The site on this cold-shock DNA-binding protein family target posed a problem of mixed chemistry: exposed phenylalanines on a β-sheet, bordered by lysines, aspartates and a glutamine. The binder, an antibody Fv, had to cover the rings while accommodating their polar neighbours. All structures and outcomes here were computed, and no statement about binding was tested by experiment.

Target: MATGIVKFFAQDKGFGFITPDAGGPDVFVHISAIGTGSPLQDGQKVSYDVGQDRKTGKSKAENVAVLR

Starting Fv: VH: QVQLVQSGAEVKKPGASVKVSCKASGYTYPGEVMNWMRQAPGQGLEWMGWIHEYMEIIKYADKFQGRVTFTLDTSISTAYMELSRLRSDDTAVYYCARERVGPIYETYWGQGTLVTVSS VL: DVVMTQSPLSLPVTLGQPASISCRSSQSLLYSNGNNGLHWYLQKPGQSPQLLIYKASNRASGVPDRFSGSGSGTDFTLKISRVEAEDVGVYYCMQTFQLPFTFGQGTKLEIK

Modelled complex:
Amino acid sequence: MATGIVKFFAQDKGFGFITPDAGGPDVFVHISAIGTGSPLQDGQKVSYDVGQDRKTGKSKAENVAVLR
Amino acid sequence: QVQLVQSGAEVKKPGASVKVSCKASGYTYPGEVMNWMRQAPGQGLEWMGWIHEYMEIIKYADKFQGRVTFTLDTSISTAYMELSRLRSDDTAVYYCARERVGPIYETYWGQGTLVTVSS
Amino acid sequence: DVVMTQSPLSLPVTLGQPASISCRSSQSLLYSNGNNGLHWYLQKPGQSPQLLIYKASNRASGVPDRFSGSGSGTDFTLKISRVEAEDVGVYYCMQTFQLPFTFGQGTKLEIK
Repeated sequence: MATGIVKFFAQDKGFGFITPDAGGPDVFVHISAIGTGSPLQDGQKVSYDVGQDRKTGKSKAENVAVLR
Repeated sequence: QVQLVQSGAEVKKPGASVKVSCKASGYTYPGEVMNWMRQAPGQGLEWMGWIHEYMEIIKYADKFQGRVTFTLDTSISTAYMELSRLRSDDTAVYYCARERVGPIYETYWGQGTLVTVSS
Repeated sequence: DVVMTQSPLSLPVTLGQPASISCRSSQSLLYSNGNNGLHWYLQKPGQSPQLLIYKASNRASGVPDRFSGSGSGTDFTLKISRVEAEDVGVYYCMQTFQLPFTFGQGTKLEIK
């Protein structure tokens, strides 16, 4: 369980990036990882798990939820 | 400083395949998407799809689904578009266009690759 | 598919005069966040297209401030406040709201 701030979310592409509260590289998020299925908004506070994409092995956010 | 250099013009017969390469210079960021477009002679632009360069998420336009394949070779910073079962109405200039998505939105286009399909 | 209709298709303009190009979509391009999935490109003679305006009204990097975009939903306008010789080419609107992404037919701007 990690927390961060949505850096941006591109609605036309269905993906964006989260700036981790703990620091480190920005974390990729796809709309399919968002429990509500709704796009995120820039600046939203979120909770998430860090997972790996099964196809590429690269890090991504999973179980993303908007906080507040 | 982003440059996209595409492979040279090709002449193909109906039923063949073509694979166009698009070599990127400069650093790739995880927010970048490679688009593919085409433009028939004297006509407007047509979007074929995109591939997310980091996660390799792909969207194809329905018209091309089943005939087009996007791939990446990250070791040489090159994207590929392969179009199969070519027909005369596939004659066009094919473009790659890198789209940097984020707070500052930018796009960079390759020079285009003419593919001519004739019997 | 979302149909993008541009007018005029041919636009002869006197150097130094304003120009205006219309783009209409067959459905709304407005996202819930208030952005529109509508972009403007210029293809100069013999060149690849270049982005002018993104999300209806934002100028791309390096684009002169004589270019402006406006509109929302289904009706969009690109304006050039004072046409210069380097503005010659074909202008396209593009929607990125719904797959497949689609372009308008193009508007050819010429100096008369």

Binder residues are marked HC (heavy chain) or LC (light chain) and numbered sequentially along each chain; unmarked residues are the target's. Each variant was made from the running best, initially the starting Fv, and compared with it.

## HC E99L

HC E99, in CDR-H3, formed a salt bridge with K13 while lying near the like charge of D12. With leucine there, the variant ranked far worse. No reliable pose emerged, suggesting that the salt bridge outweighed any repulsion.

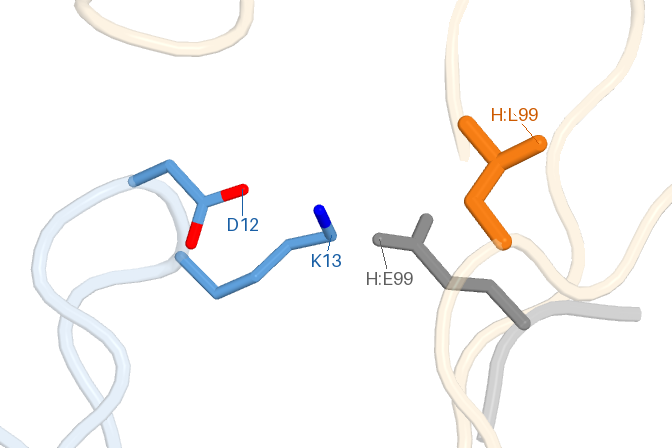
HC E99L laid onto the earlier pose, with the old side chain gray, the new one orange, and target residues D12 and K13 blue. In every panel, a dashed line is a polar contact in that particular model; the text counts only contacts that most of the models share.

## LC N33M

Methionine replaced LC N33, which rested against Q11 from CDR-L1. The ranking hardly moved. The longer side chain reached Q41 instead, and LC Y31 lost contact with D12, apparently an even trade.

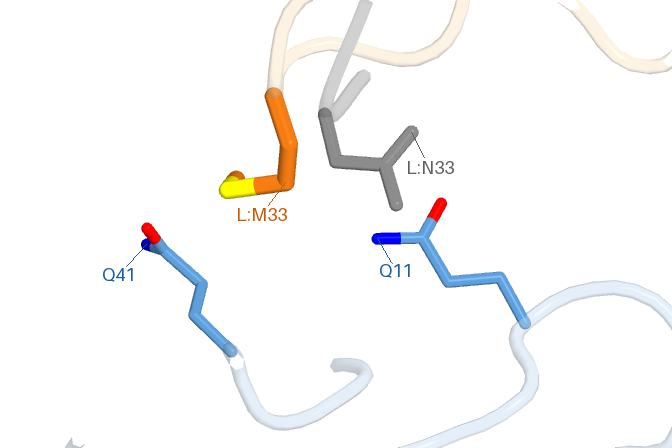
LC N33M with target Q11 and Q41.

## HC E99M

HC E99, the partner of K13, was changed to methionine. This substitution was predicted to weaken binding greatly, and the complex could not be placed with confidence. A flexible neutral side chain had failed like a branched one, pointing to the missing charge.

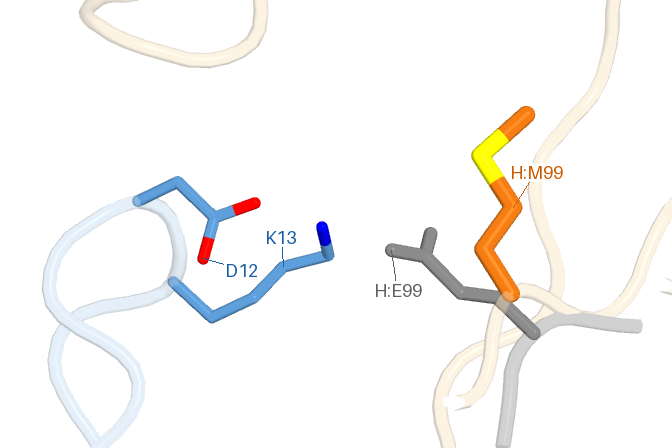
HC E99M laid onto the earlier pose, beside target D12 and K13.

## HC M55F

In CDR-H2, HC M55 lay against F28, D53 and K58. Phenylalanine ranked about the same. It kept those contacts and added K60, while HC E56 met K55, so there seemed to be room for a ring but little reward.

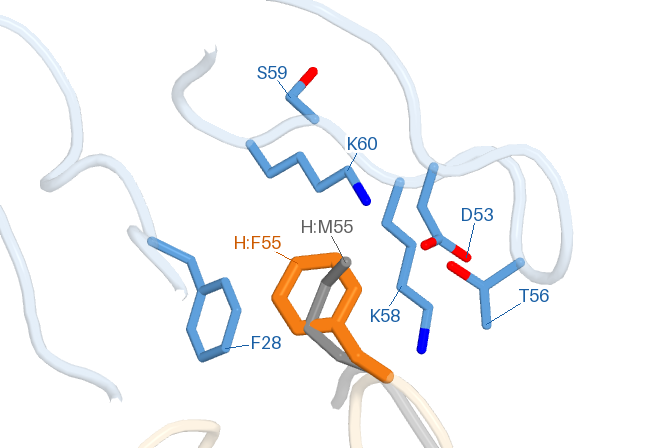
HC M55F among target F28, D53, T56, K58, S59 and K60.

## HC Y54F

Neighbouring HC Y54 touched K58 and made a backbone hydrogen bond to it. The calculation was indifferent to phenylalanine here. Both interactions survived, so the hydroxyl appeared dispensable.

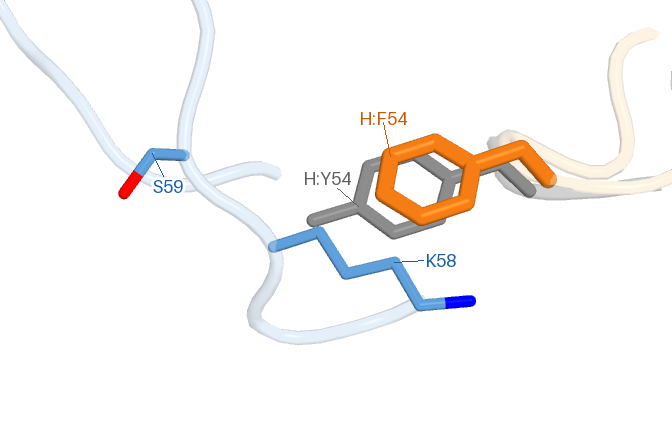
HC Y54F with target K58 and S59.

## LC N33P

Proline took the place of LC N33, beside Q11. It was expected neither to help nor to hurt. The proline made no lasting target contact, while HC E56 gained a salt bridge with K55. The asparagine's contact was probably minor, or its loss was offset.

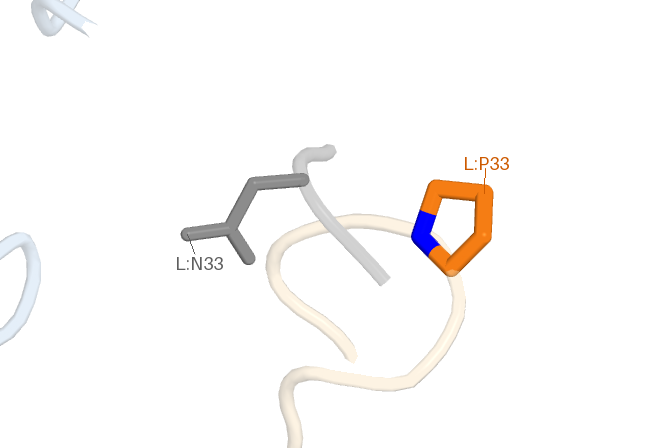
LC N33P, with the old binder laid onto the new pose.

## LC N33Q

Glutamine lengthened LC N33, the amide against Q11, by one carbon. The variant ranked level with the running best. It only grazed Q11, L40 and Q41, and HC V101 picked up K13. This CDR-L1 position seemed to have little preference.

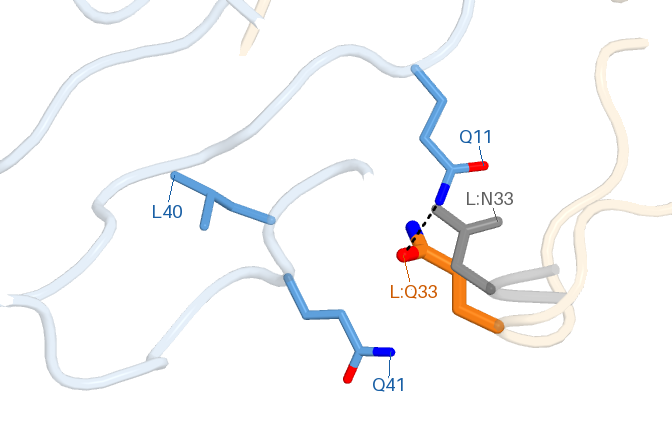
LC N33Q with target Q11, L40 and Q41.

## HC Y54W

HC Y54, lying on K58, was enlarged to tryptophan. Predicted binding was essentially unchanged. The contact and backbone hydrogen bond persisted, and the larger ring apparently found nothing more to use.

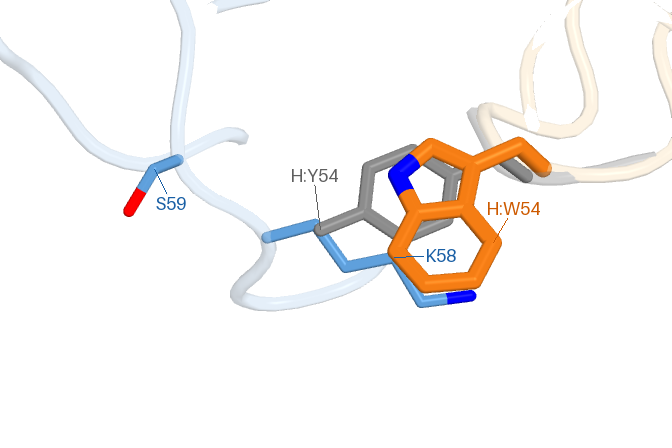
HC Y54W beside target K58 and S59.

## HC M55V

Valine replaced HC M55, which spanned F28, D53 and K58. The calculation disfavored it. Valine kept F28 and D53 but missed K58, and HC Y54 lost its backbone hydrogen bond to that lysine. New contact between HC Y54 and F28, and a hydrogen bond from LC S32 to Q41, did not compensate. A short, β-branched residue probably lacked the reach shared by methionine and phenylalanine.

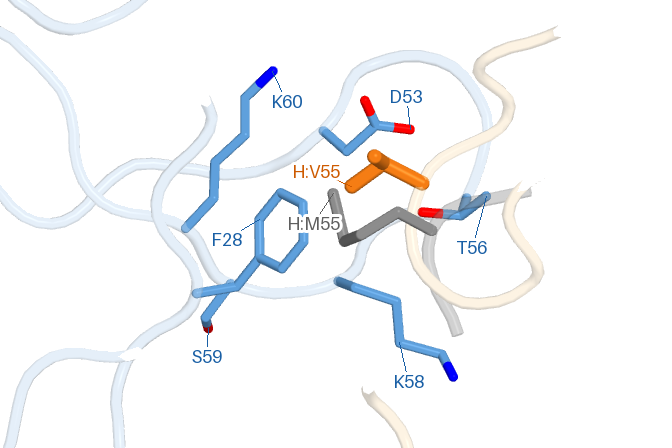
HC M55V among target F28, D53, T56, K58, S59 and K60.

## HC Y54L

The ring of HC Y54, against K58, gave way to leucine. The ranking stayed about where it was. Leucine preserved both the packing and the backbone hydrogen bond, implying that aromaticity was unnecessary.

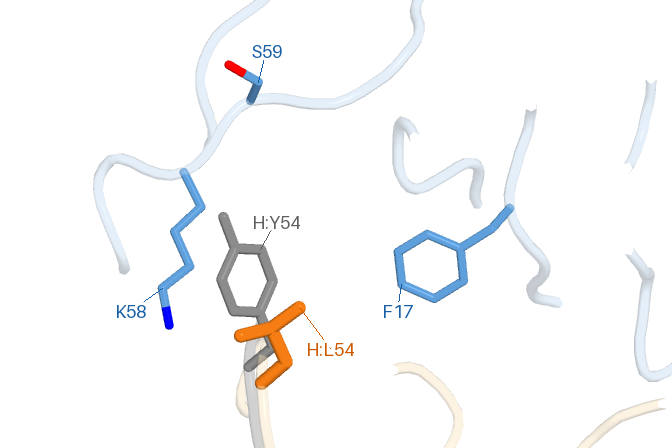
HC Y54L with target F17, K58 and S59.

## LC T96K

LC T96, in CDR-L3, sat against D12 and was changed to lysine. The substitution was expected to hurt badly, and it left no trustworthy pose. Although lysine can pair with aspartate, it may have been too long for this space or repelled by K13.

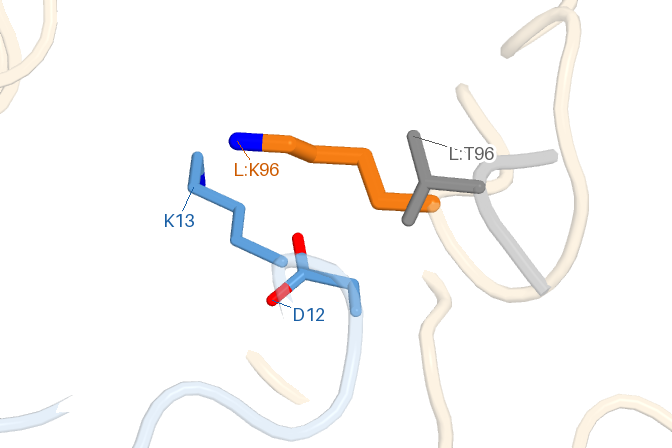
LC T96K with target D12 and K13.

## LC Y31F

Phenylalanine replaced LC Y31, the CDR-L1 ring over Q11 and D12. This variant ranked better and became the running best. The ring kept both contacts, LC S32 gained a backbone hydrogen bond to Q11, and HC E56 formed a salt bridge with K55. HC V101 left F8 and met K13. Removing the hydroxyl may have spared a desolvation cost or let the loop settle differently.

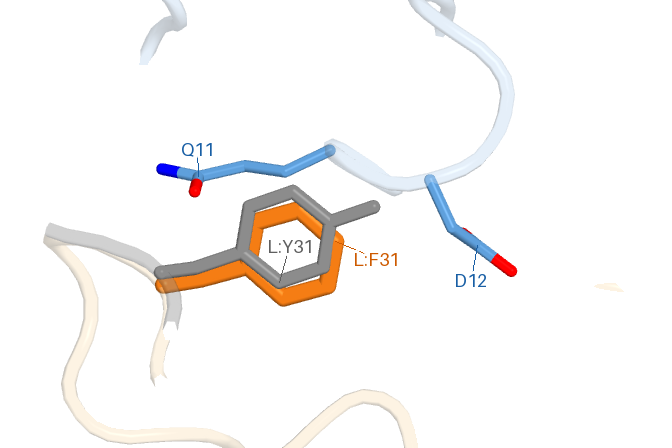
LC Y31F with target Q11 and D12.

## HC V101N

With LC F31 in place, HC V101 in CDR-H3 touched K13 and F15. Asparagine there was predicted to weaken binding, so valine stayed. The amide lay against F8 and A10 instead; HC M55 lost K60, and HC E56 lost both T56 and its K55 salt bridge. A polar group probably suited the F15 ring and the hydrocarbon stem of K13 less well.

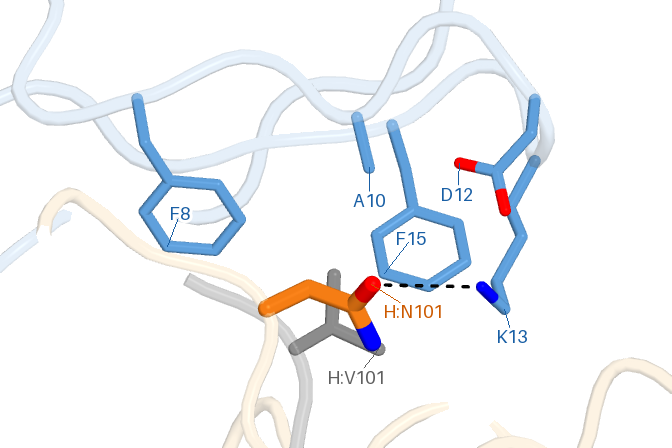
HC V101N among target F8, A10, D12, K13 and F15.

## HC H52L

HC H52, in CDR-H2, contacted F15 and F28 and was changed to leucine. The calculation favored the substitution, and it was carried forward. Leucine met the same rings, HC Y54 added F17 and F28, and HC V101 regained F8, although the salt bridge from HC E56 to K55 disappeared. A wholly nonpolar side chain likely matched this aromatic patch better than an imidazole.

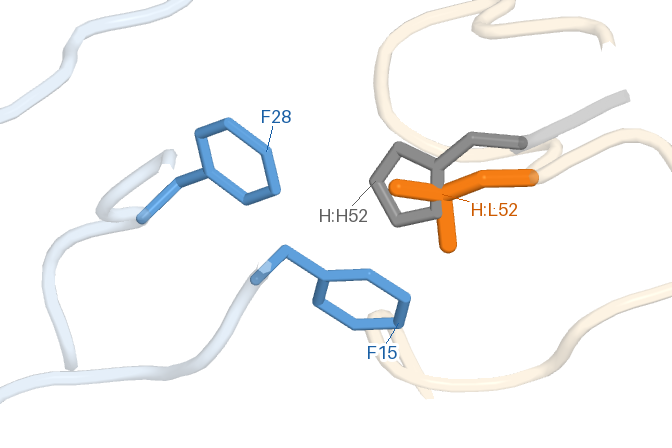
HC H52L with target F15 and F28.

## HC T28S

HC T28, in CDR-H1, had no persistent target contact. Serine made no appreciable difference to the ranking and was not retained. It too stayed off the target, which probably explained the indifference.

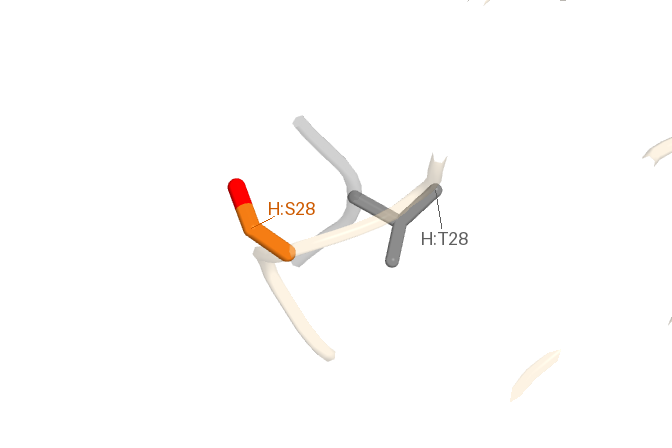
The HC T28S substitution in close-up.

## HC Y105I

HC Y105, in CDR-H3, also lacked a persistent target contact. With isoleucine there, the variant ranked better and became the running best. Isoleucine did not engage the target either, so the contacts left this gain unexplained.

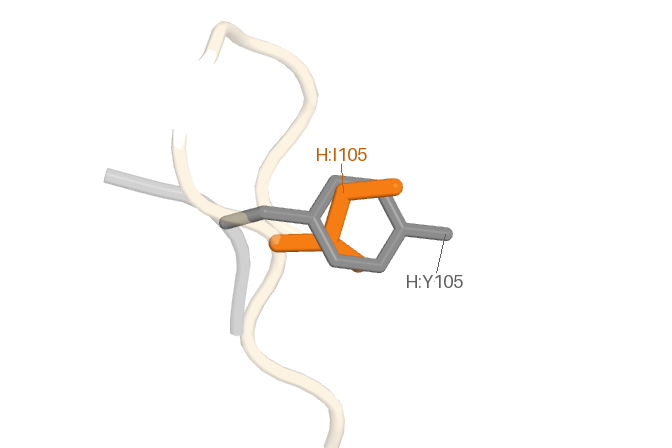
The HC Y105I substitution in close-up.

## What the predictions favored

The overall best combined LC Y31F, HC H52L and HC Y105I. It ranked far better than the start and had a confidently predicted interface.

Final Fv: VH: QVQLVQSGAEVKKPGASVKVSCKASGYTYPGEVMNWMRQAPGQGLEWMGWILEYMEIIKYADKFQGRVTFTLDTSISTAYMELSRLRSDDTAVYYCARERVGPIIETYWGQGTLVTVSS VL: DVVMTQSPLSLPVTLGQPASISCRSSQSLLFSNGNNGLHWYLQKPGQSPQLLIYKASNRASGVPDRFSGSGSGTDFTLKISRVEAEDVGVYYCMQTFQLPFTFGQGTKLEIK

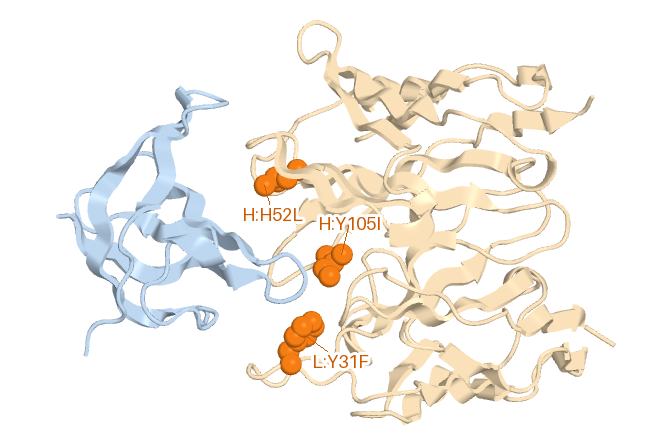
The final complex, with the target pale blue, the binder pale orange and side chains differing from the start as orange spheres.

The predictions favored nonpolar cover for the target's phenylalanines: HC P30 on F17, HC V33 and HC V101 on F15, HC L52 across F15 and F28, HC I57 on F28 and HC P103 on F8. HC 55 seemed to need the reach of methionine or phenylalanine toward K58. HC 54 accepted each large hydrophobic residue tried, always keeping its backbone hydrogen bond to K58.

Along the polar border, they favored glutamate at HC 99 paired with K13, which also lay against HC W50. Phenylalanine was preferred at LC 31 over Q11 and D12, and threonine at LC 96 beside D12. LC 33 and HC 28 tolerated the changes tried, while isoleucine was preferred at HC 105 without steady contact.

The substitutions to avoid, by these calculations, were those that neutralized HC 99 or put lysine at LC 96 and, less severely, those that shortened HC 55 or made HC 101 polar.